An antibody Fv on a helical face of a bacterial plasmid stabilization protein

The target is a plasmid stabilization protein from bacteria. The antibody covers a mostly helical surface, joined by one strand residue, where apolar side chains sit among acidic and basic ones. Such a surface offers grease to bury and charges to satisfy. Every structure and outcome described here is a computed prediction; none has been measured at the bench, and whether any of these designs binds is unknown.

Target sequence: MNSAKFDPEAQAEFLSAVMYYEKCQEGLGRRFRLLVESAVQKIVESPFIYRTLKAPFRRYLLPKFPYSIIYSIEPDHIRIIAVAHNKRKPGYWSNRFQNLQKSSDK

Starting antibody, VH and VL: VH: QVQLQQSGAELAKPGASVNLSCKASGYTFTSFFMHWVKQRPGQGLEWIGYIYSVKGIISYNQQFKDKATLTADKSSSTAYMQLSRLTYEDSSVYYCARTLTSDPINLFALGVWGTGTTVTVSS VL: DVLMTQIPLSLPVSLGDQASISCRSSQNQSLFDWFIYREWYLQKPGQSPKLLIYKVSNRASGVPDRFSGSGSGTDFTLKISRVEAEDLGVYYCFQGDVLSLTFGSGTKLEIK

Backbone model:
């Protein structure tokens, strides 16, 4: 497992959060970015050890910021589905998984 | 057609302030990042900052944080930059530039440039 | 924070030559390749800068295919396969993200 790929919505969430925190305090956006990068590295190194939500979703709770990284384990990469503020509706990102992977309506 | 029309040349004294304008046409003004860039005579480009009106986000190069103030007026589709406490080092051409796309993940390709406004600080 | 080294500062050429201009940033700024933007601009005398290349290797609309960009790690390069008179001017590299943006010092492409 050598890489992570961000969904477009997760990229946008990450960029918005970085800009938001930097507006709040100089340097805070940079701290947020570095913690997300570290978190994604940890997920790629040990993808199975973090909390399982409803399959196939897993959550990494970011230290020091009210954010979680929502991800799934794909055959050849880690898919970053959301950079989610903890106060948003739980599972608001769940349709992103269905839109990018075929679901079975059997 | 996308256009950025910048205000005319400014002549100012040390210690004064000037307001530069950049009137946008041909696109949805608030949906794109607007950047400002300084170029001293015979020298290179220096990034000043950007304004992203749809999210109310303004970002500055640290070297310009106490020099430049970026604002925008949606009703006139005009971006503004105020330069304060002018010194001779502020004598430059100032460009506004819009990003190529409105997509936040494509923020920094400056695809549309204004014609520049020359500011001359002289006693 | 990030220092941009642009080489060469002056590049004298004959028309029809290949030309190569390089930029190096002083450090990696992100582990996410989509977070960092690397671009090339041309400024002709008396004109505003014009975007040539964005996201390392994508040509902007209207830019001839003799211009190409490439890069890896901290280095990125602009190549012109066959220089024409309209290509003369000053080339600037650019690296940026939502937190900071930096232009290179410029490379003057001029006739020998």

Residues are numbered sequentially along each chain shown. H: and L: mark the antibody's heavy and light chains; residues without a prefix belong to the target. The surface includes Phe6, Ala12, Phe14, Leu15, Val18, Met19, Val36 and Val40, with Glu22, Lys23, Arg33 and Glu37 among them. In the starting model, light-chain CDR1 and CDR3 cover much of it, while the heavy chain reaches Met19 and Gln11. Each design below is compared with the parent, the best design so far.

The first design carries the mutations H:Ile57 to Leu, L:Ser30 to Arg and L:Phe32 to Trp. It scores below the parent, which is kept. H:Leu57 still rests on Met19, but L:Arg30 loses the hydrogen bond that L:Ser30 made to Glu37. L:Phe32 had lain against Phe6, Phe14, Val36, Glu37 and Val40; L:Trp32 keeps only Val40 of these, adding Ala4 and Gln41, as the whole pose moves. The larger indole probably does not fit where the phenyl ring did.

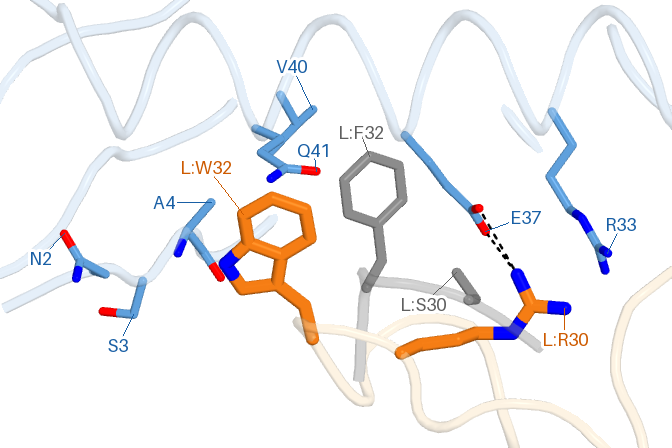
L:Phe32 to Trp and L:Ser30 to Arg, old side chains gray and new ones orange, near the target's Ala4, Arg33, Glu37 and Val40 in blue, with the old binder laid onto the new pose. These views use one predicted model apiece and draw its polar contacts as dashes; the discussion ignores those that don't recur across predictions.

Another design combines H:Ile105 to Asn, in CDR3, with L:Leu31 to Thr, in CDR1. It scores level with the parent, which stays in place. H:Ile105 packed against Gln11; H:Asn105 instead hydrogen-bonds to the backbone of Pro8. L:Thr31 gives up a backbone hydrogen bond to Glu37 and contact with Gln41. The new polar contact may offset what the light chain loses.

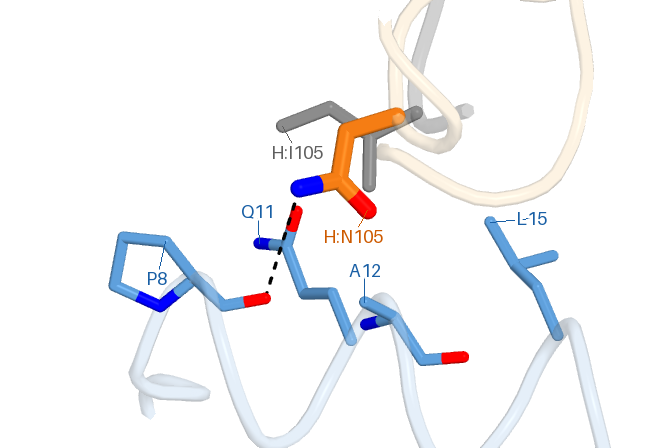
H:Ile105 to Asn beside the target's Pro8, Gln11, Ala12 and Leu15.

Here L:Leu31 to Thr returns, joined by L:Phe32 to Val and L:Leu99 to Lys. The design scores far below the parent and is dropped. No reliable model of the complex emerges, so the new contacts cannot be read. In the parent, L:Phe32 covers a broad apolar area and L:Leu99 lies on Val18, Glu22, Gly29 and Arg30. Valine is smaller than phenylalanine, and lysine brings a charge to a spot that includes Val18; either could contribute.

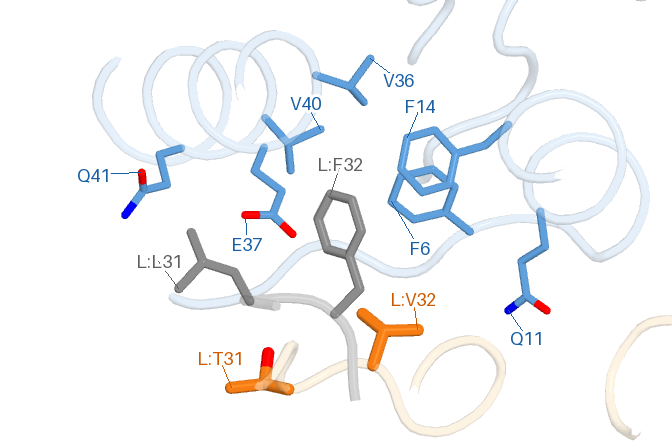
L:Phe32 to Val and L:Leu31 to Thr, with the variant laid onto the parent's pose, near the target's Phe6, Phe14, Val36, Glu37 and Val40.

The pair H:Ile105 to Asn and L:Leu31 to Thr is now tested with L:Trp34 to Phe added. This design scores below the parent, which remains. L:Phe34 still touches Phe6, Gln11 and Phe14 but no longer Leu15; H:Asn105 makes only slight contact with Leu15, and H:Phe33 comes off Met19 as the pose shifts. L:Asp97 gains a salt bridge with Arg33. Since the pair without L:Phe34 scored level, the drop points to the loss of tryptophan, whose larger ring system covers more apolar surface.

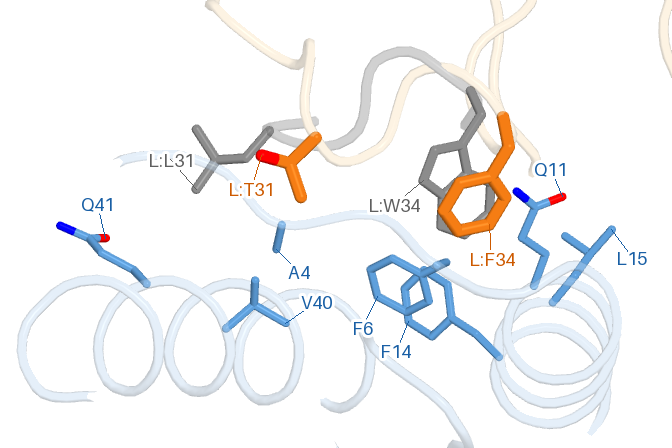
L:Trp34 to Phe and L:Leu31 to Thr near the target's Phe6, Gln11, Phe14 and Leu15.

This design changes two residues of heavy-chain CDR2, H:Tyr50 to Phe and H:Ile57 to Ser, along with L:Ser30 to Arg. It scores far below the parent and is not carried forward. Its binding pose is too uncertain to interpret. In the parent H:Ile57 lies on Met19, H:Tyr50 grazes the same residue, and L:Ser30 hydrogen-bonds to Glu37. Serine is small and polar, probably a poor substitute for isoleucine against methionine.

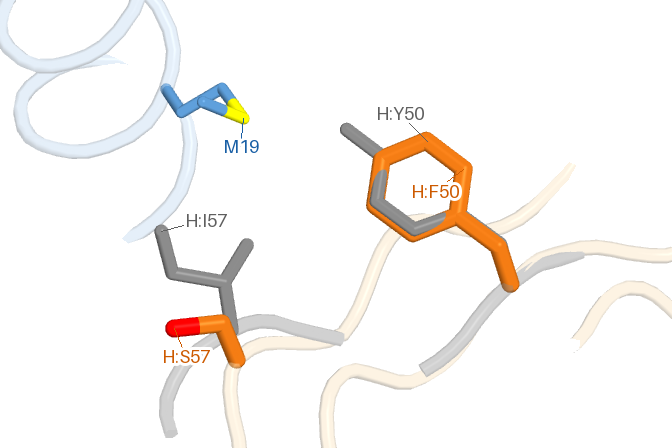
H:Ile57 to Ser and H:Tyr50 to Phe, with the variant laid onto the parent's pose, near the target's Met19.

H:Tyr50 to Phe appears again, now with L:Ser30 to Gly and L:Leu31 to Trp. The design scores below the parent, which is retained. H:Phe50 settles on Met19 and L:Asp97 forms a salt bridge with Arg33. Against that, L:Gly30 has no side chain to hydrogen-bond with Glu37, and L:Trp31 touches Glu37 without the former backbone hydrogen bond. H:Gly56 also loses its backbone hydrogen bond to Lys23. The lost polar contacts probably outweigh the gains.

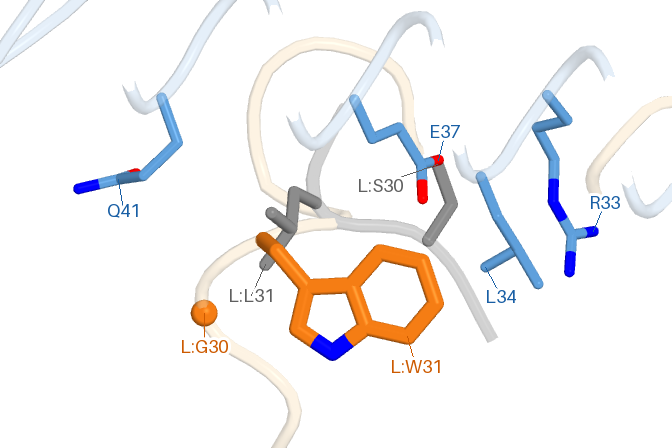
L:Leu31 to Trp and L:Ser30 to Gly near the target's Arg33, Leu34, Glu37 and Gln41.

The mutations here are H:Phe33 to Leu, L:Ser30 to Asp and L:Leu99 to Ile. The design scores below the parent, which stands. H:Leu33 loses Met19, although H:Tyr52 moves onto it. L:Asp30 makes no lasting contact, plausibly because its negative charge is unwelcome beside Glu37. L:Ile99 keeps Val18, Glu22 and Arg30 but gives up Gly29.

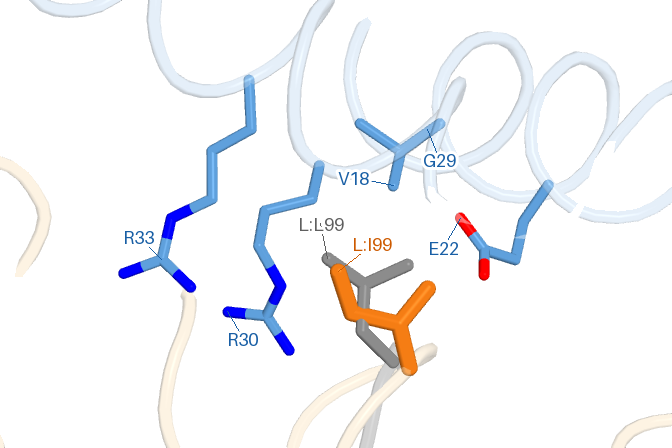
L:Leu99 to Ile near the target's Val18, Glu22, Gly29 and Arg30.

Two aspartates enter together: H:Ile105 to Asp and L:Phe32 to Asp. The design scores far below the parent and is set aside. No trustworthy pose is predicted. In the parent, H:Ile105 packs against Gln11, and L:Phe32 against Phe6, Phe14, Val36, Glu37 and Val40. A charged side chain is a poor match for those apolar neighbors, and its charge is the same as that of Glu37.

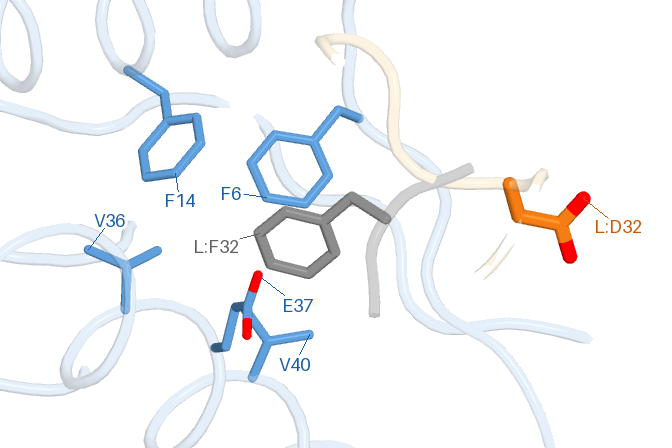
L:Phe32 to Asp, with the variant laid onto the parent's pose, near the target's Phe6, Phe14, Val36, Glu37 and Val40.

This design introduces H:Gly56 to Asp, H:Pro104 to Ile and L:Gln29 to Phe. It scores above the parent and becomes the new parent. The clearest change is at H:104: proline only grazed Leu15, whereas isoleucine packs against Ala12, Ser16 and Met19. H:Asp56 keeps the backbone hydrogen bond to Lys23, while L:Phe29 is left with slight contact to Arg33. Added apolar contact at H:104 is a likely contributor, though the three mutations are not separated.

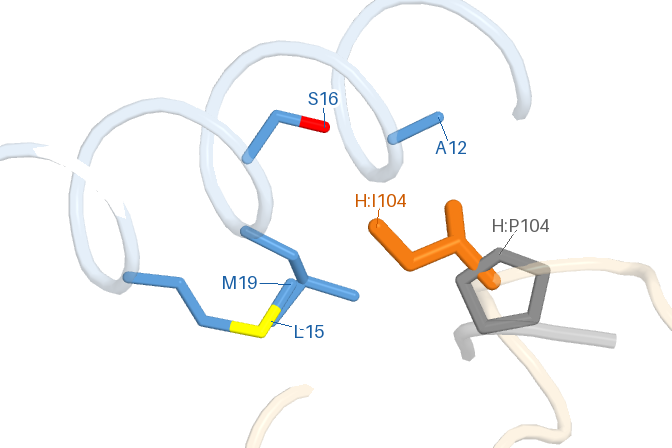
H:Pro104 to Ile near the target's Ala12, Leu15, Ser16 and Met19.

On that new parent come H:Tyr27 to Ser, H:Asp103 to Tyr and L:Ser30 to Tyr. The result scores level, and the parent is unchanged. H:27 touches nothing on the target before or after. H:Tyr103 gains a hydrogen bond to the backbone of Pro8. L:Tyr30 trades the hydrogen bond with Glu37 for packing on Arg33, a reasonable partner for an aromatic ring. Gains and losses seem to balance.

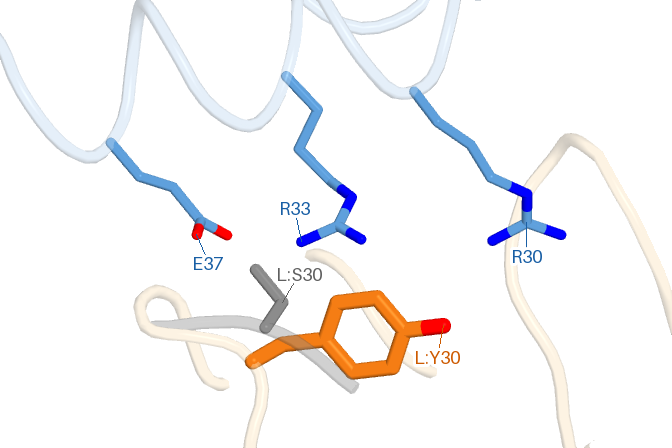
L:Ser30 to Tyr near the target's Arg30, Arg33 and Glu37.

H:Ile57 to Phe and L:Leu31 to Gln are made together. The design scores above the parent and replaces it. H:Phe57 holds Met19 and also reaches Glu22, while H:Tyr52 and H:Lys55 join it on Met19. L:Gln31 makes less contact than leucine did, and L:Phe32 leaves Phe6 and Phe14. The larger apolar ring at H:57 may explain the gain, but its partner mutation could matter too.

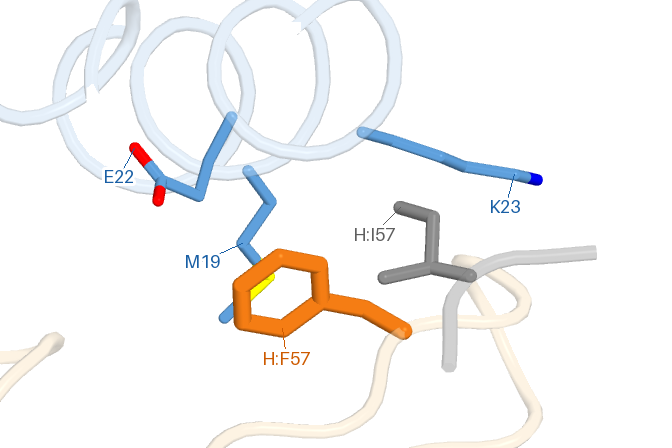
H:Ile57 to Phe near the target's Met19, Glu22 and Lys23.

The mutations H:Tyr50 to Pro, H:Asp56 to Leu and L:Ser30 to Arg follow. This design scores far below the parent, which is kept. H:Leu56 does pack on Ser16 and Met19, yet the pose shifts and H:Phe33, H:Tyr52 and H:Lys55 all leave Met19. L:Arg30 again finds no stable partner. Proline's rigidity may disturb the CDR2 loop, a possibility the contacts alone cannot confirm.

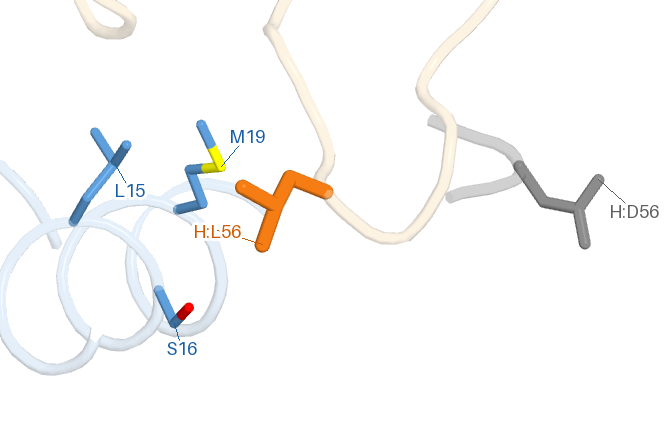
H:Asp56 to Leu, with the old binder laid onto the new pose, near the target's Leu15, Ser16 and Met19.

Three light-chain residues change in this design: L:Phe29 to Gly, L:Tyr37 to Phe and L:Leu99 to Glu. It scores far below the parent and goes no further. L:Gly29 retains the backbone hydrogen bond to Arg33. L:Glu99 wins a salt bridge with Arg33 but abandons Val18 and Glu22, and H:Tyr52 and H:Lys55 leave Met19. An acid is probably ill-suited to a site that includes both an apolar valine and another acid.

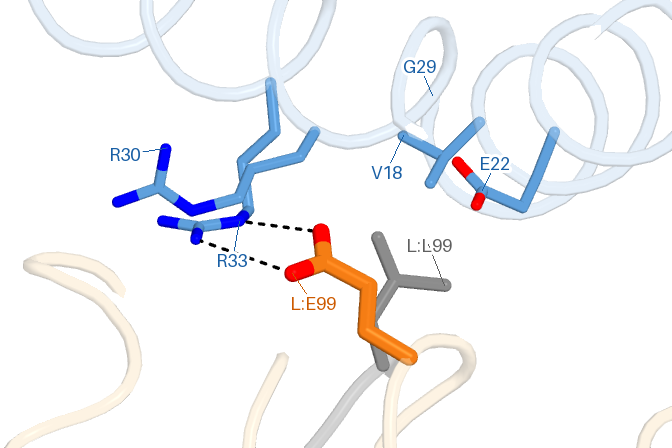
L:Leu99 to Glu near the target's Val18, Glu22, Arg30 and Arg33.

L:Trp34 to Ile is paired with L:Asp97 to Met. The design scores below the parent, which holds its place. Tryptophan lay on Ala4, Phe6 and Val40; isoleucine reaches Phe6 and Gln11. L:Met97 loses the salt bridge with Arg33, since methionine carries no charge. Either change could account for the drop.

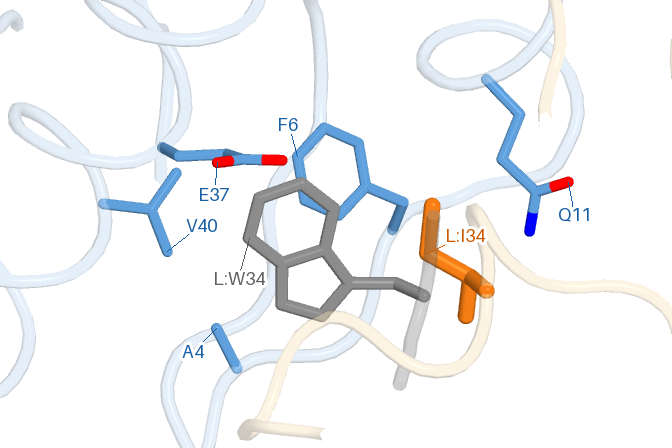
L:Trp34 to Ile near the target's Ala4, Phe6, Gln11 and Val40.

L:Phe29 to Tyr and L:Leu99 to Gln make up this design. It scores far below the parent, which is retained. L:Tyr29 keeps the backbone hydrogen bond to Arg33. L:Gln99 gains a hydrogen bond to Glu22 but no longer packs on Val18 or Arg30, and H:Phe57 loses Glu22. One polar contact probably does not repay the lost apolar packing, although the size of the fall is not fully explained.

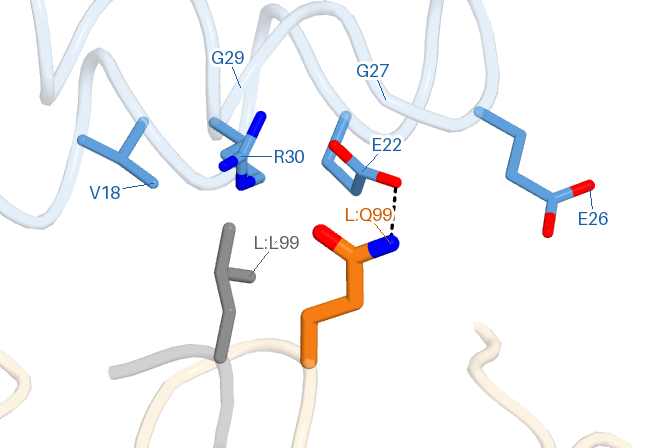
L:Leu99 to Gln near the target's Val18, Glu22, Gly29 and Arg30.

H:Ile105 to Asn is tried once more, with L:Asp33 to Glu and L:Leu101 to Gly. The design scores above the parent and takes its place. H:Ile105 had packed on Gln11, Ala12 and Leu15; H:Asn105 keeps Ala12 and hydrogen-bonds to the backbone of Pro8. H:Tyr50 now lies on Met19 and L:Phe32 regains Phe6, while H:Lys65 loses a salt bridge with Glu26. Neither L:33 nor L:101 touches the target, so their part is unclear; asparagine's polar contact may help.

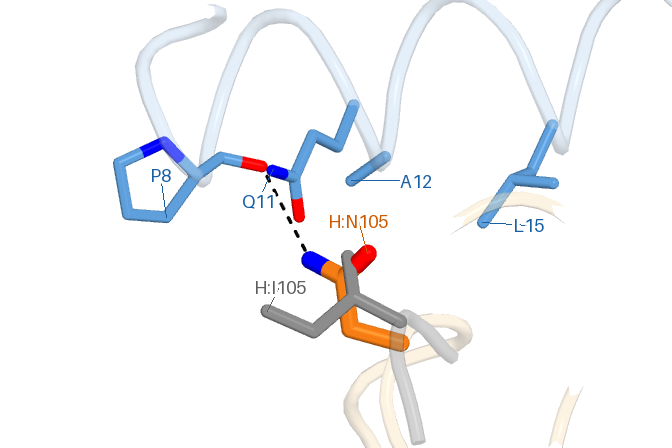
H:Ile105 to Asn near the target's Pro8, Gln11, Ala12 and Leu15.

This is the best design overall, and it scores far above the starting antibody. Its predicted interface is modelled with confidence.

Best design, VH and VL: VH: QVQLQQSGAELAKPGASVNLSCKASGYTFTSFFMHWVKQRPGQGLEWIGYIYSVKDFISYNQQFKDKATLTADKSSSTAYMQLSRLTYEDSSVYYCARTLTSDINNLFALGVWGTGTTVTVSS VL: DVLMTQIPLSLPVSLGDQASISCRSSQNFSQFEWFIYREWYLQKPGQSPKLLIYKVSNRASGVPDRFSGSGSGTDFTLKISRVEAEDLGVYYCFQGDVLSGTFGSGTKLEIK

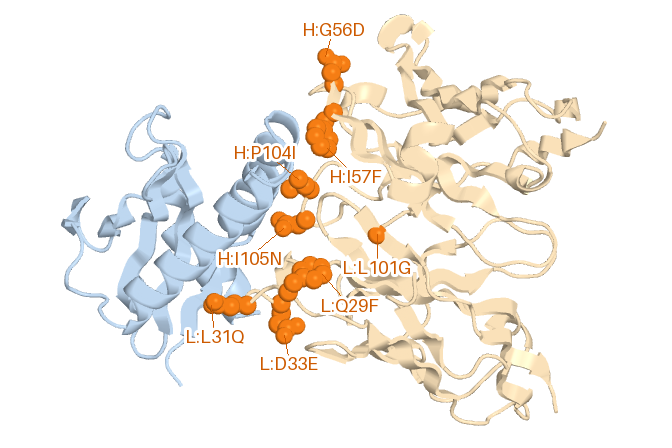
The whole complex, target pale blue and binder pale orange, with side chains that differ from the starting design shown as orange spheres.

What the predictions favor is a broad apolar footprint with a few well-placed polar contacts. In the light chain, L:Phe32 and L:Trp34 cover Phe6 and Phe14 and want to stay large and aromatic. Tryptophan, valine and aspartate at L:32 all appear in designs that score lower, and so do phenylalanine and isoleucine at L:34; the case against L:Phe34 is the best isolated. L:99 favors leucine: lysine, glutamate and glutamine accompany large drops and isoleucine a plain one, always alongside other mutations.

Around Met19, the heavy chain does best with apolar or aromatic side chains. Phenylalanine at H:57 and isoleucine at H:104 both arrive in improved designs, and H:Phe33 and H:Tyr50 are best left alone on present evidence. H:105 accepts asparagine, which can reach the backbone of Pro8, but its value depends on the company it keeps.

Near Glu37, a small hydrogen-bonding serine at L:30 is the safe choice. Arginine, glycine and aspartate there occur only in lower-scoring designs, while tyrosine comes out level. L:31 is more tolerant, with glutamine present in the best design. At L:29 and H:56 the backbone makes the hydrogen bonds, to Arg33 and Lys23, so contacts alone say little about which side chain is best. The main things to avoid are charge or lost bulk at L:32 and L:99, and trading broad apolar contact for a single new polar one.